Mutations in a minibinder against a SWIM-type domain-containing protein

The target was a SWIM-type domain-containing protein from Methanonatronarchaeia.

Target sequence: MTGGTDLPEIEEDVVELYGKRGKKAVRGVRRDCVKKYRDFWVVVGSKDHIVINDSFCDCEDYLYEVSSVNSDVEYCWHAIAVRLAKMTGRYSEVDAWYHEIQDLL

Starting binder sequence: NERERRRRYNKFFIKFFMRVTRFYYKKGLPPKSAEEIQREFDEVFEEIGSEEELERYLRERYQ

Modelled complex:
Amino acid sequence: MTGGTDLPEIEEDVVELYGKRGKKAVRGVRRDCVKKYRDFWVVVGSKDHIVINDSFCDCEDYLYEVSSVNSDVEYCWHAIAVRLAKMTGRYSEVDAWYHEIQDLL
Amino acid sequence: NERERRRRYNKFFIKFFMRVTRFYYKKGLPPKSAEEIQREFDEVFEEIGSEEELERYLRERYQ
């Protein structure tokens, strides 16, 4: 059951909490860049990135900033976008396996 | 060092995750939860010291 929260209601709080990453996330959700696959989420951009468990991401921000032991950054903008998409119901579903990263296989 | 270990963890985890999910998808099986997949990976991560060892693990179980 989707919650009663919509993106305009929380945008200011998200930007206040996460700064530039929050702003990018709001824009991504607004632009329909968040896609739900069967087993993971994909955030579409100049490069597509996979989000797992609402936290892990294959992007460089996650690798170098978010995942570091002493990080004061909790989420990359892709993970924030997925969390916002789930809260607001603003995402597209894709009924297929994601083939654009065949080199990971 | 810890930075190198973290890079290896992240690189191997994404490959592991994608191969396991592809396996279940291709077999027409219900999805294995991300939590279960991560738990399995965490159990074996310290034993997988190279990409070759990761590939071997995946081929034996998820081909």

All structures and binding outcomes described here were predicted by computation, and none was measured.

Trial 1. N10L replaced Asn10, in the binder's first helix, which lay against the target's Phe56 and Leu63 and hydrogen-bonded to its Ser67. With this variant, binding was expected to fall sharply relative to the incumbent, at this point the starting design. No reliable complex could be modelled. Leucine is close to asparagine in size but has no amide, so the loss of a polar group beside Ser67 may have been responsible.

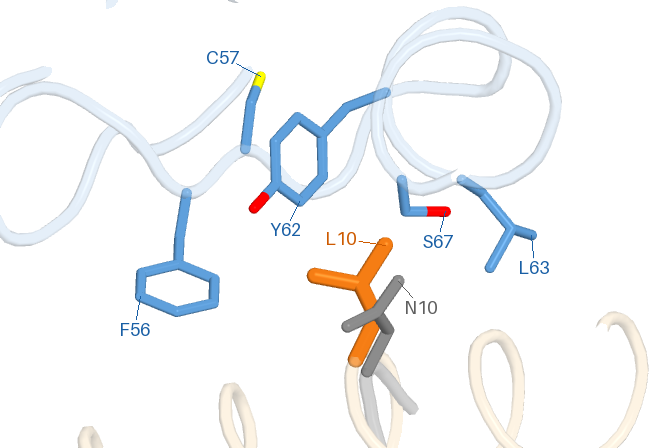
N10L near target Phe56, Leu63 and Ser67, with the old side chain in gray, the new one in orange and target residues in blue. Here and below, any dashes link polar atoms that lie close in one sampled model; a bond that most other predictions lack is treated as absent in the text.

Trial 2. R6K changed the binder's Arg6, a first-helix residue that rested on target Ser67 and Ser68 and hydrogen-bonded to the Ser67 backbone. The mutant was predicted to grip the target more loosely than the incumbent did. Lys6 touched only Ser67 and made no hydrogen bond, although binder Thr21 gained a contact with target Trp97. Since lysine kept the positive charge, the site probably depended on arginine's reach and its flat, hydrogen-bonding guanidinium group.

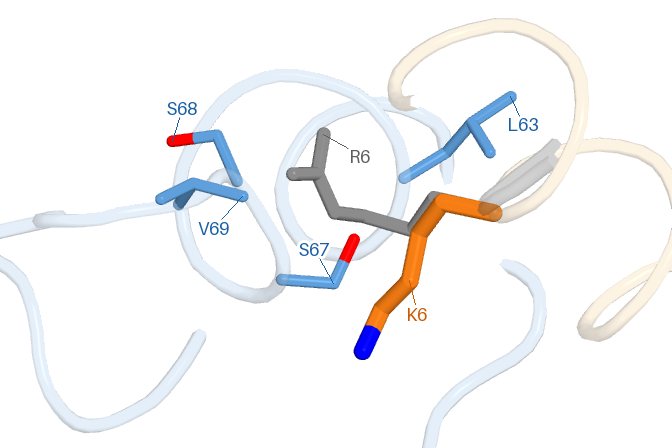
R6K with target Leu63, Ser67, Ser68 and Val69.

Trial 3. R6V+R7I+I14D+R22M altered the length of the first helix. On the target, Arg6 had contacted Ser67 and Ser68, and Arg7 had met Leu63 and Tyr64. The binder's Ile14 had packed against target Ile50, Phe56 and Leu104, and its Arg22 against Trp97 and Leu105. The combination greatly weakened predicted binding, and the binder could not be placed with confidence. Burying an aspartate among hydrophobic residues is usually costly, and valine could not supply the Arg6 hydrogen bond, but the individual effects were not separated.

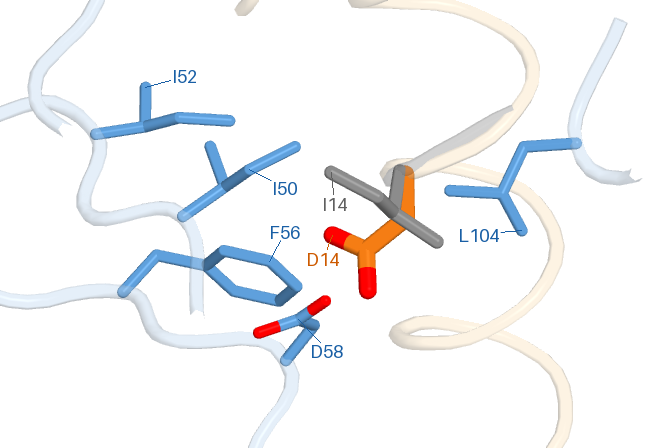
I14D in a superposition of the two designs, with target Ile50, Ile52, Phe56 and Leu104.

Trial 4. N10F put an aromatic ring in place of the binder's Asn10, the neighbor of target Phe56, Leu63 and Ser67. The computed result was a large loss of binding, with no dependable pose. Together with leucine in trial 1, this suggested that the position suited a compact polar side chain better than a hydrophobic one, despite the nonpolar residues nearby.

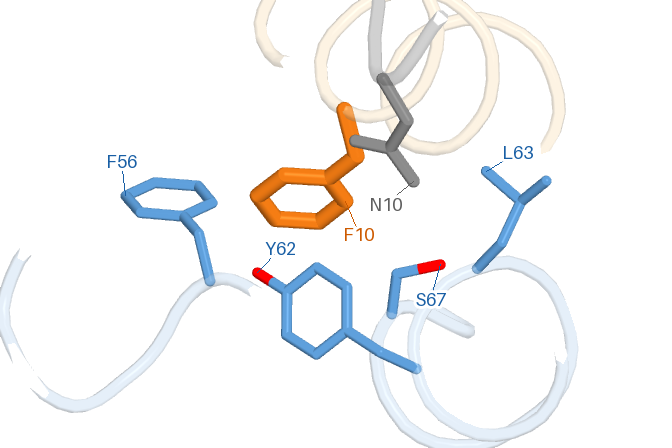
N10F with target Phe56, Tyr62, Leu63 and Ser67.

Trial 5. R3P+R7M+Y25D+E35S combined mutations in both binder helices. Arg3 had no stable contact with the target, and Glu35, in the second helix, only grazed target Asn53. Arg7 lay on the target's Leu63 and Tyr64, and Tyr25 on its Arg38, Ala96 and Trp97. Binding was expected to increase relative to the incumbent, and this variant took its place. Asp25 formed a salt bridge with target Arg38 while still touching Trp97, and Met7 kept the Leu63 contact. Pro3 and Ser35 remained as peripheral as their predecessors. Elsewhere, binder Arg6 gained hydrogen bonds to target Ser67 and the Leu63 backbone, and binder Met18 exchanged target Phe40 for His99. The new charge pair was a plausible source of the gain, although no variant isolated it. Binder Asn10 lost its contact with Leu63 and its hydrogen bond to Ser67, so that particular bond was apparently dispensable here.

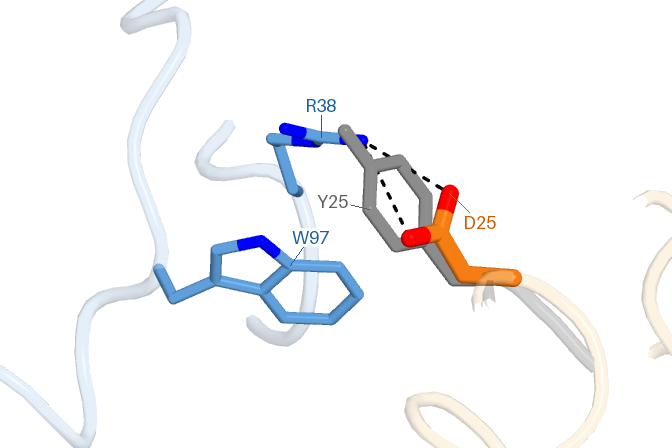
Y25D in a superposition of the two designs, with target Arg38 and Trp97.

Trial 6. K15L+F17Y+D25N+A34M changed the binder's Lys15, which brushed target Leu105, and its Phe17, which packed on target Phe40 and Ile52. It also replaced Asp25, the partner of target Arg38 and Trp97, and Ala34, which sat against target Asn53 from the second helix. The modelled grip was far looser than the incumbent's, and no credible arrangement emerged. Neutral asparagine could not keep the salt bridge, and tyrosine brought a hydroxyl to a hydrophobic patch. Either might have contributed, as might the added bulk at position 34.

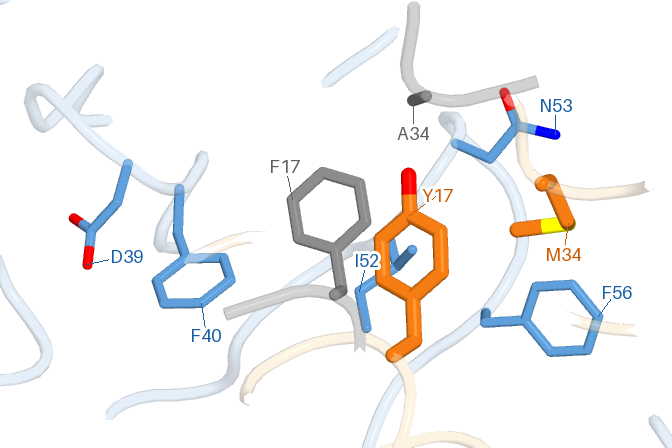
F17Y and A34M with target Phe40, Ile52, Asn53 and Phe56.

Trial 7. M18F replaced Met18, midway along the binder's first helix, which in the incumbent packed only on target His99. The mutation improved predicted binding and was carried forward with those from trial 5. Phe18 kept the His99 contact and also reached the target's Asp39, Trp97 and Glu100. A broad, rigid ring probably filled this site beside tryptophan and histidine better than the narrow, flexible methionine had.

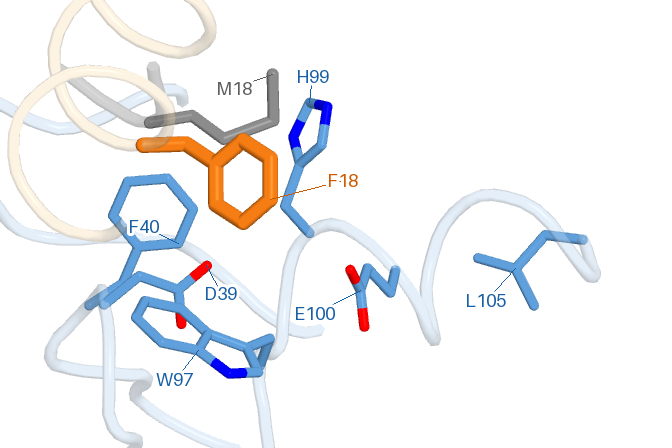
M18F with target Asp39, Trp97, His99 and Glu100.

Trial 8. F18L substituted an aliphatic side chain for the binder's Phe18, which lay among target Asp39, Trp97, His99 and Glu100. The predicted result was a loss of binding. Leu18 retained Asp39, Trp97 and His99 but traded Glu100 for Leu105. The binder's Met7, Lys15 and Arg22 also picked up contacts with target Tyr64, Leu105 and His99, respectively, which evidently did not compensate. Phenylalanine had now outperformed both methionine and leucine, suggesting that the ring's shape mattered beyond hydrophobicity alone.

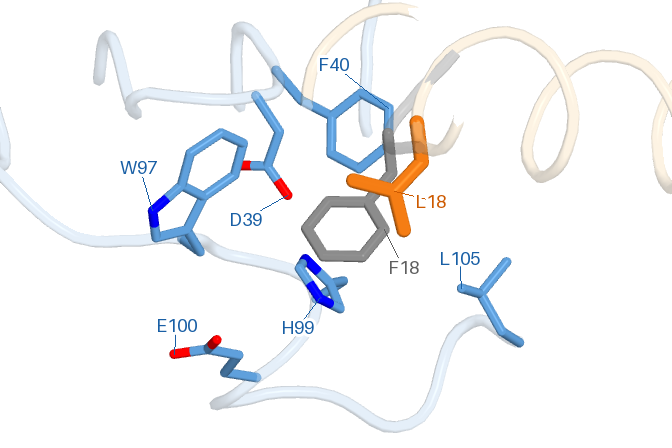
F18L with target Asp39, Trp97, His99, Glu100 and Leu105.

Trial 9. M7F+R22I+D25S+A34Q replaced the binder's Met7 and Ala34, which touched target Leu63 and Asn53, along with its Arg22 and Asp25. In the incumbent, the latter two both rested on target Trp97 and formed salt bridges, Arg22 with Glu100 and Asp25 with Arg38. Binding was expected to drop far below that of the incumbent, and the model gave no trustworthy complex. Removing both charge pairs from one end of the helix was a likely cause, though the larger residues at positions 7 and 34 could not be excluded.

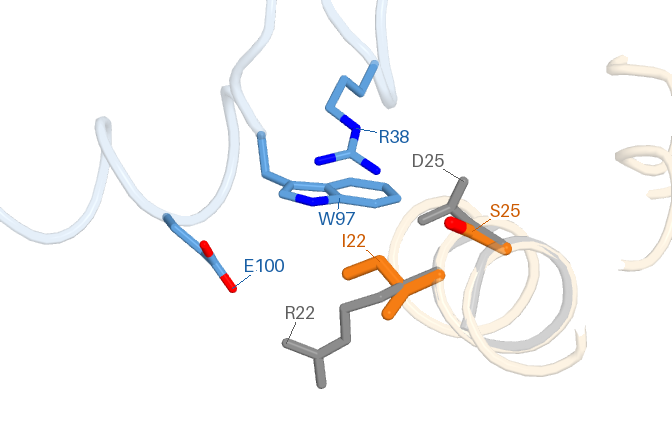
R22I and D25S in a superposition of the two designs, with target Arg38, Trp97 and Glu100.

Trial 10. R6K+F17Y+F18W+R22D altered the binder's Arg6, which now hydrogen-bonded to the target's Leu63 backbone and lay on Ser67 and Ser68. It also changed Phe17, set against target Phe40 and Ile52, and Phe18 and Arg22, which shared the target surface around Trp97 and Glu100. This variant was predicted to hold the target much more loosely, and its pose was unresolved. R6K had already been unfavorable alone in the starting design. Asp22 would also have put a negative charge near Glu100, and the larger rings may have crowded the interface, but neither effect was tested separately.

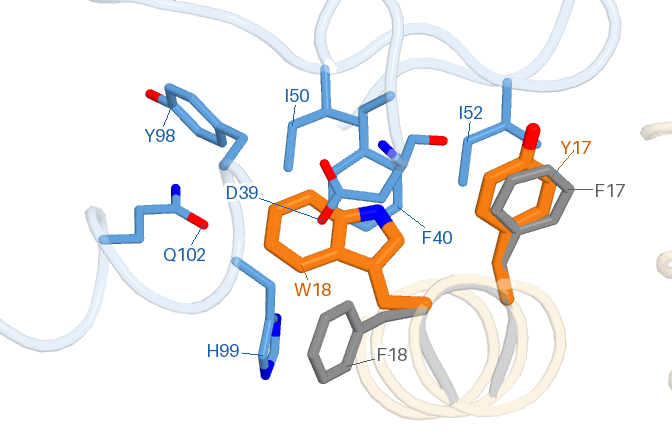
F18W and F17Y in a superposition of the two designs, with target Asp39, Phe40, Ile52 and His99.

Trial 11. F13Q+F18R+T21S+R22K changed the binder's Phe13, which packed on target Ile52 and Phe56, and its Phe18, Thr21 and Arg22, all in contact with target Trp97. Phe18 also met Asp39, His99 and Glu100 on the target, and Arg22 paired with that glutamate. The set severely weakened computed binding and left no convincing pose. Exchanging two aromatic rings for polar or charged side chains probably stripped much of the helix's hydrophobic face, although no single mutation could be blamed.

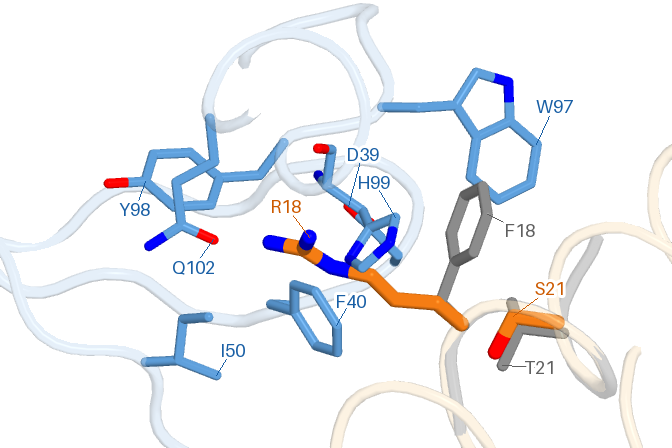
F18R and T21S in a superposition of the two designs, with target Asp39, Phe40, Trp97 and His99.

Trial 12. I14Y enlarged the binder's Ile14, which in the incumbent nestled against target Phe40, Ile50 and Phe56. The modelled outcome was a large loss of binding. Tyr14 kept Phe40 and Ile50 and formed hydrogen bonds to target His99 and Gln102, but no longer packed on Phe56. The new bonds apparently could not offset a poorer fit in a hydrophobic site suited to isoleucine's compact, branched shape.

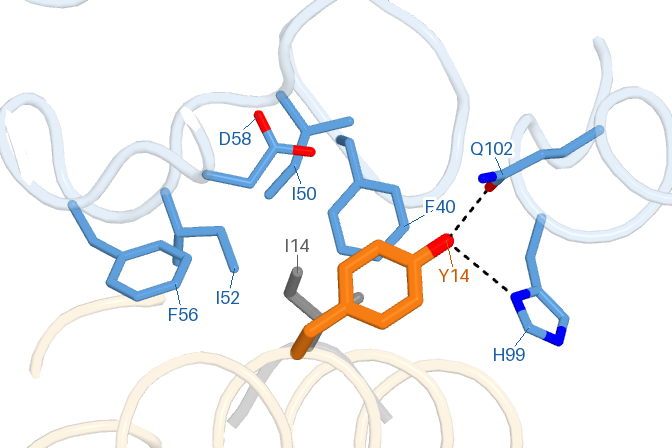
I14Y with target Phe40, Ile50, Phe56, His99 and Gln102.

Trial 13. R6L replaced the binder's Arg6, with its hydrogen bond to the target's Leu63 backbone and its packing on Ser67 and Ser68. Binding was expected to decrease steeply relative to the incumbent. Leu6 touched only Ser67, and contacts shifted along the helix. Binder Phe18 gained target Phe40, Ile50 and Ile52, while binder Ile14 and Phe17 lost Phe40, and binder Tyr9 lost target Phe56. As with lysine, the backbone hydrogen bond was absent, and the wider rearrangement suggested that arginine helped to position the whole helix.

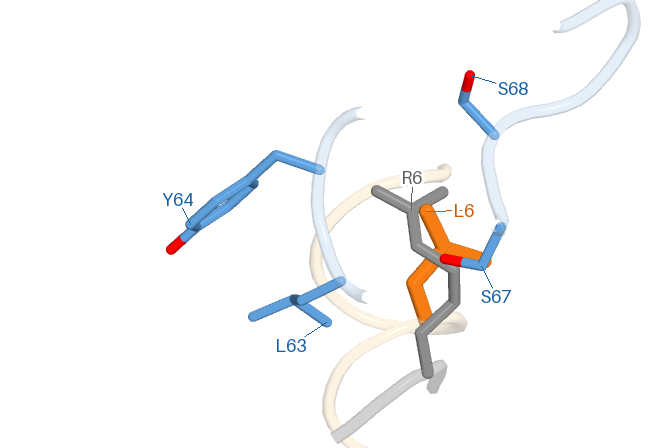
R6L with target Leu63, Tyr64, Ser67 and Ser68.

Trial 14. F18M+A34K+S35A+Q38E restored methionine in place of the binder's Phe18, beside target Asp39, Trp97, His99 and Glu100, and changed the second helix where it faced target Asn53. Ala34 had packed on that asparagine, Ser35 had skimmed it and Gln38 had hydrogen-bonded to it. The predicted grip was much looser than the incumbent's, and the binder found no well-defined position. Met18 had been compatible with a bound pose in trial 5, so the second-helix mutations probably added to the cost of losing the ring.

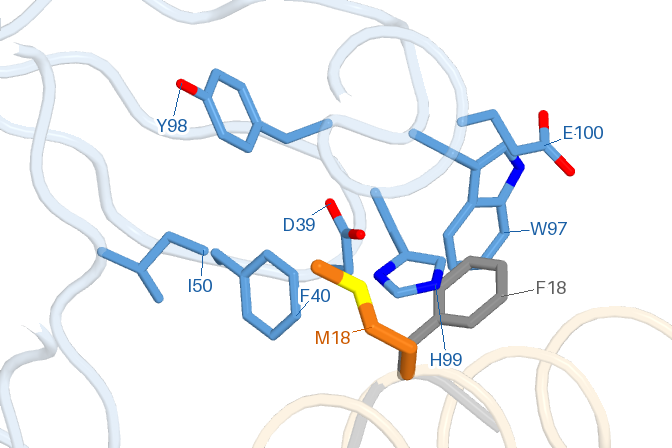
F18M in a superposition of the two designs, with target Asp39, Trp97, His99 and Glu100.

Trial 15. A34S added a hydroxyl to the binder's Ala34, which lay against target Asn53. The mutation weakened predicted binding. Ser34 preserved the packing and added a hydrogen bond to Asn53, so the contacts did not explain the result. One possibility was that serine, which favors helices less than alanine does, destabilized the second helix.

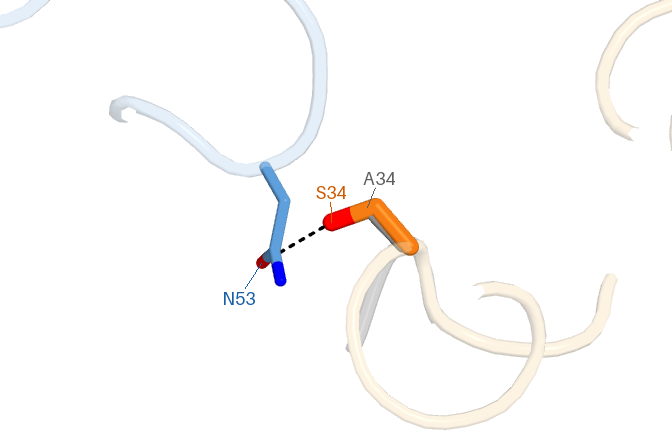
A34S with target Asn53.

Trial 16. R6S+I14V+R22V+Q38I replaced the binder's Arg6, which contacted target Leu63, Ser67 and Ser68, and its Ile14, which packed on target Phe40, Ile50 and Phe56. It also removed binder Arg22, the partner of target Trp97 and Glu100, and binder Gln38, which hydrogen-bonded to target Asn53. The computed result was a major loss of binding, without a reliable model of the complex. Shortening Ile14 while removing polar anchors from both helices probably had a cumulative cost, which could not be apportioned.

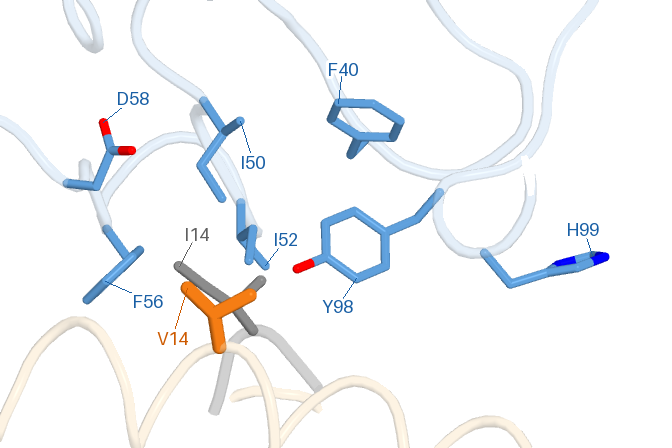
I14V with target Phe40, Ile50, Ile52 and Phe56.

The best design was the one reached in trial 7, carrying R3P+R7M+M18F+Y25D+E35S. It was predicted to bind far better than the starting design, and its interface was modelled with confidence.

Final binder sequence: NEPERRMRYNKFFIKFFFRVTRFYDKKGLPPKSASEIQREFDEVFEEIGSEEELERYLRERYQ

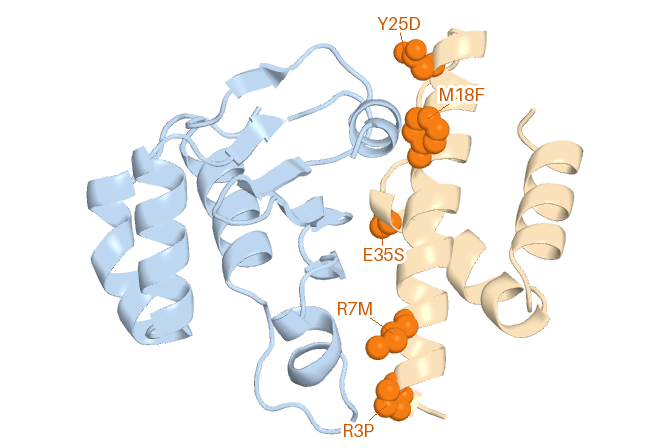
The whole final complex, with the target in pale blue, the binder in pale orange and side chains that differ from the start as orange spheres.

For this target, the predictions favored a binder helix with a hydrophobic center and polar anchors at both ends. In the center, the binder's Phe13, Ile14 and Phe17 covered the patch formed by target Phe40, Ile50, Ile52 and Phe56. Isoleucine was preferred to tyrosine at position 14, and phenylalanine to methionine or leucine at position 18, beside target Trp97 and His99. At one end, position 6 called for arginine to reach the target backbone near Leu63 and Ser67, and position 10 for asparagine rather than leucine or phenylalanine. At the other, binder Arg22 and Asp25 complemented target Glu100 and Arg38, although these pairs were changed only alongside other mutations. In the second helix, alanine was preferred to serine at position 34, and Gln38 hydrogen-bonded to target Asn53. The predictions argued against shortening Arg6, placing polar groups in the hydrophobic center and removing the charge pairs, and an added hydrogen bond did not by itself imply better predicted binding.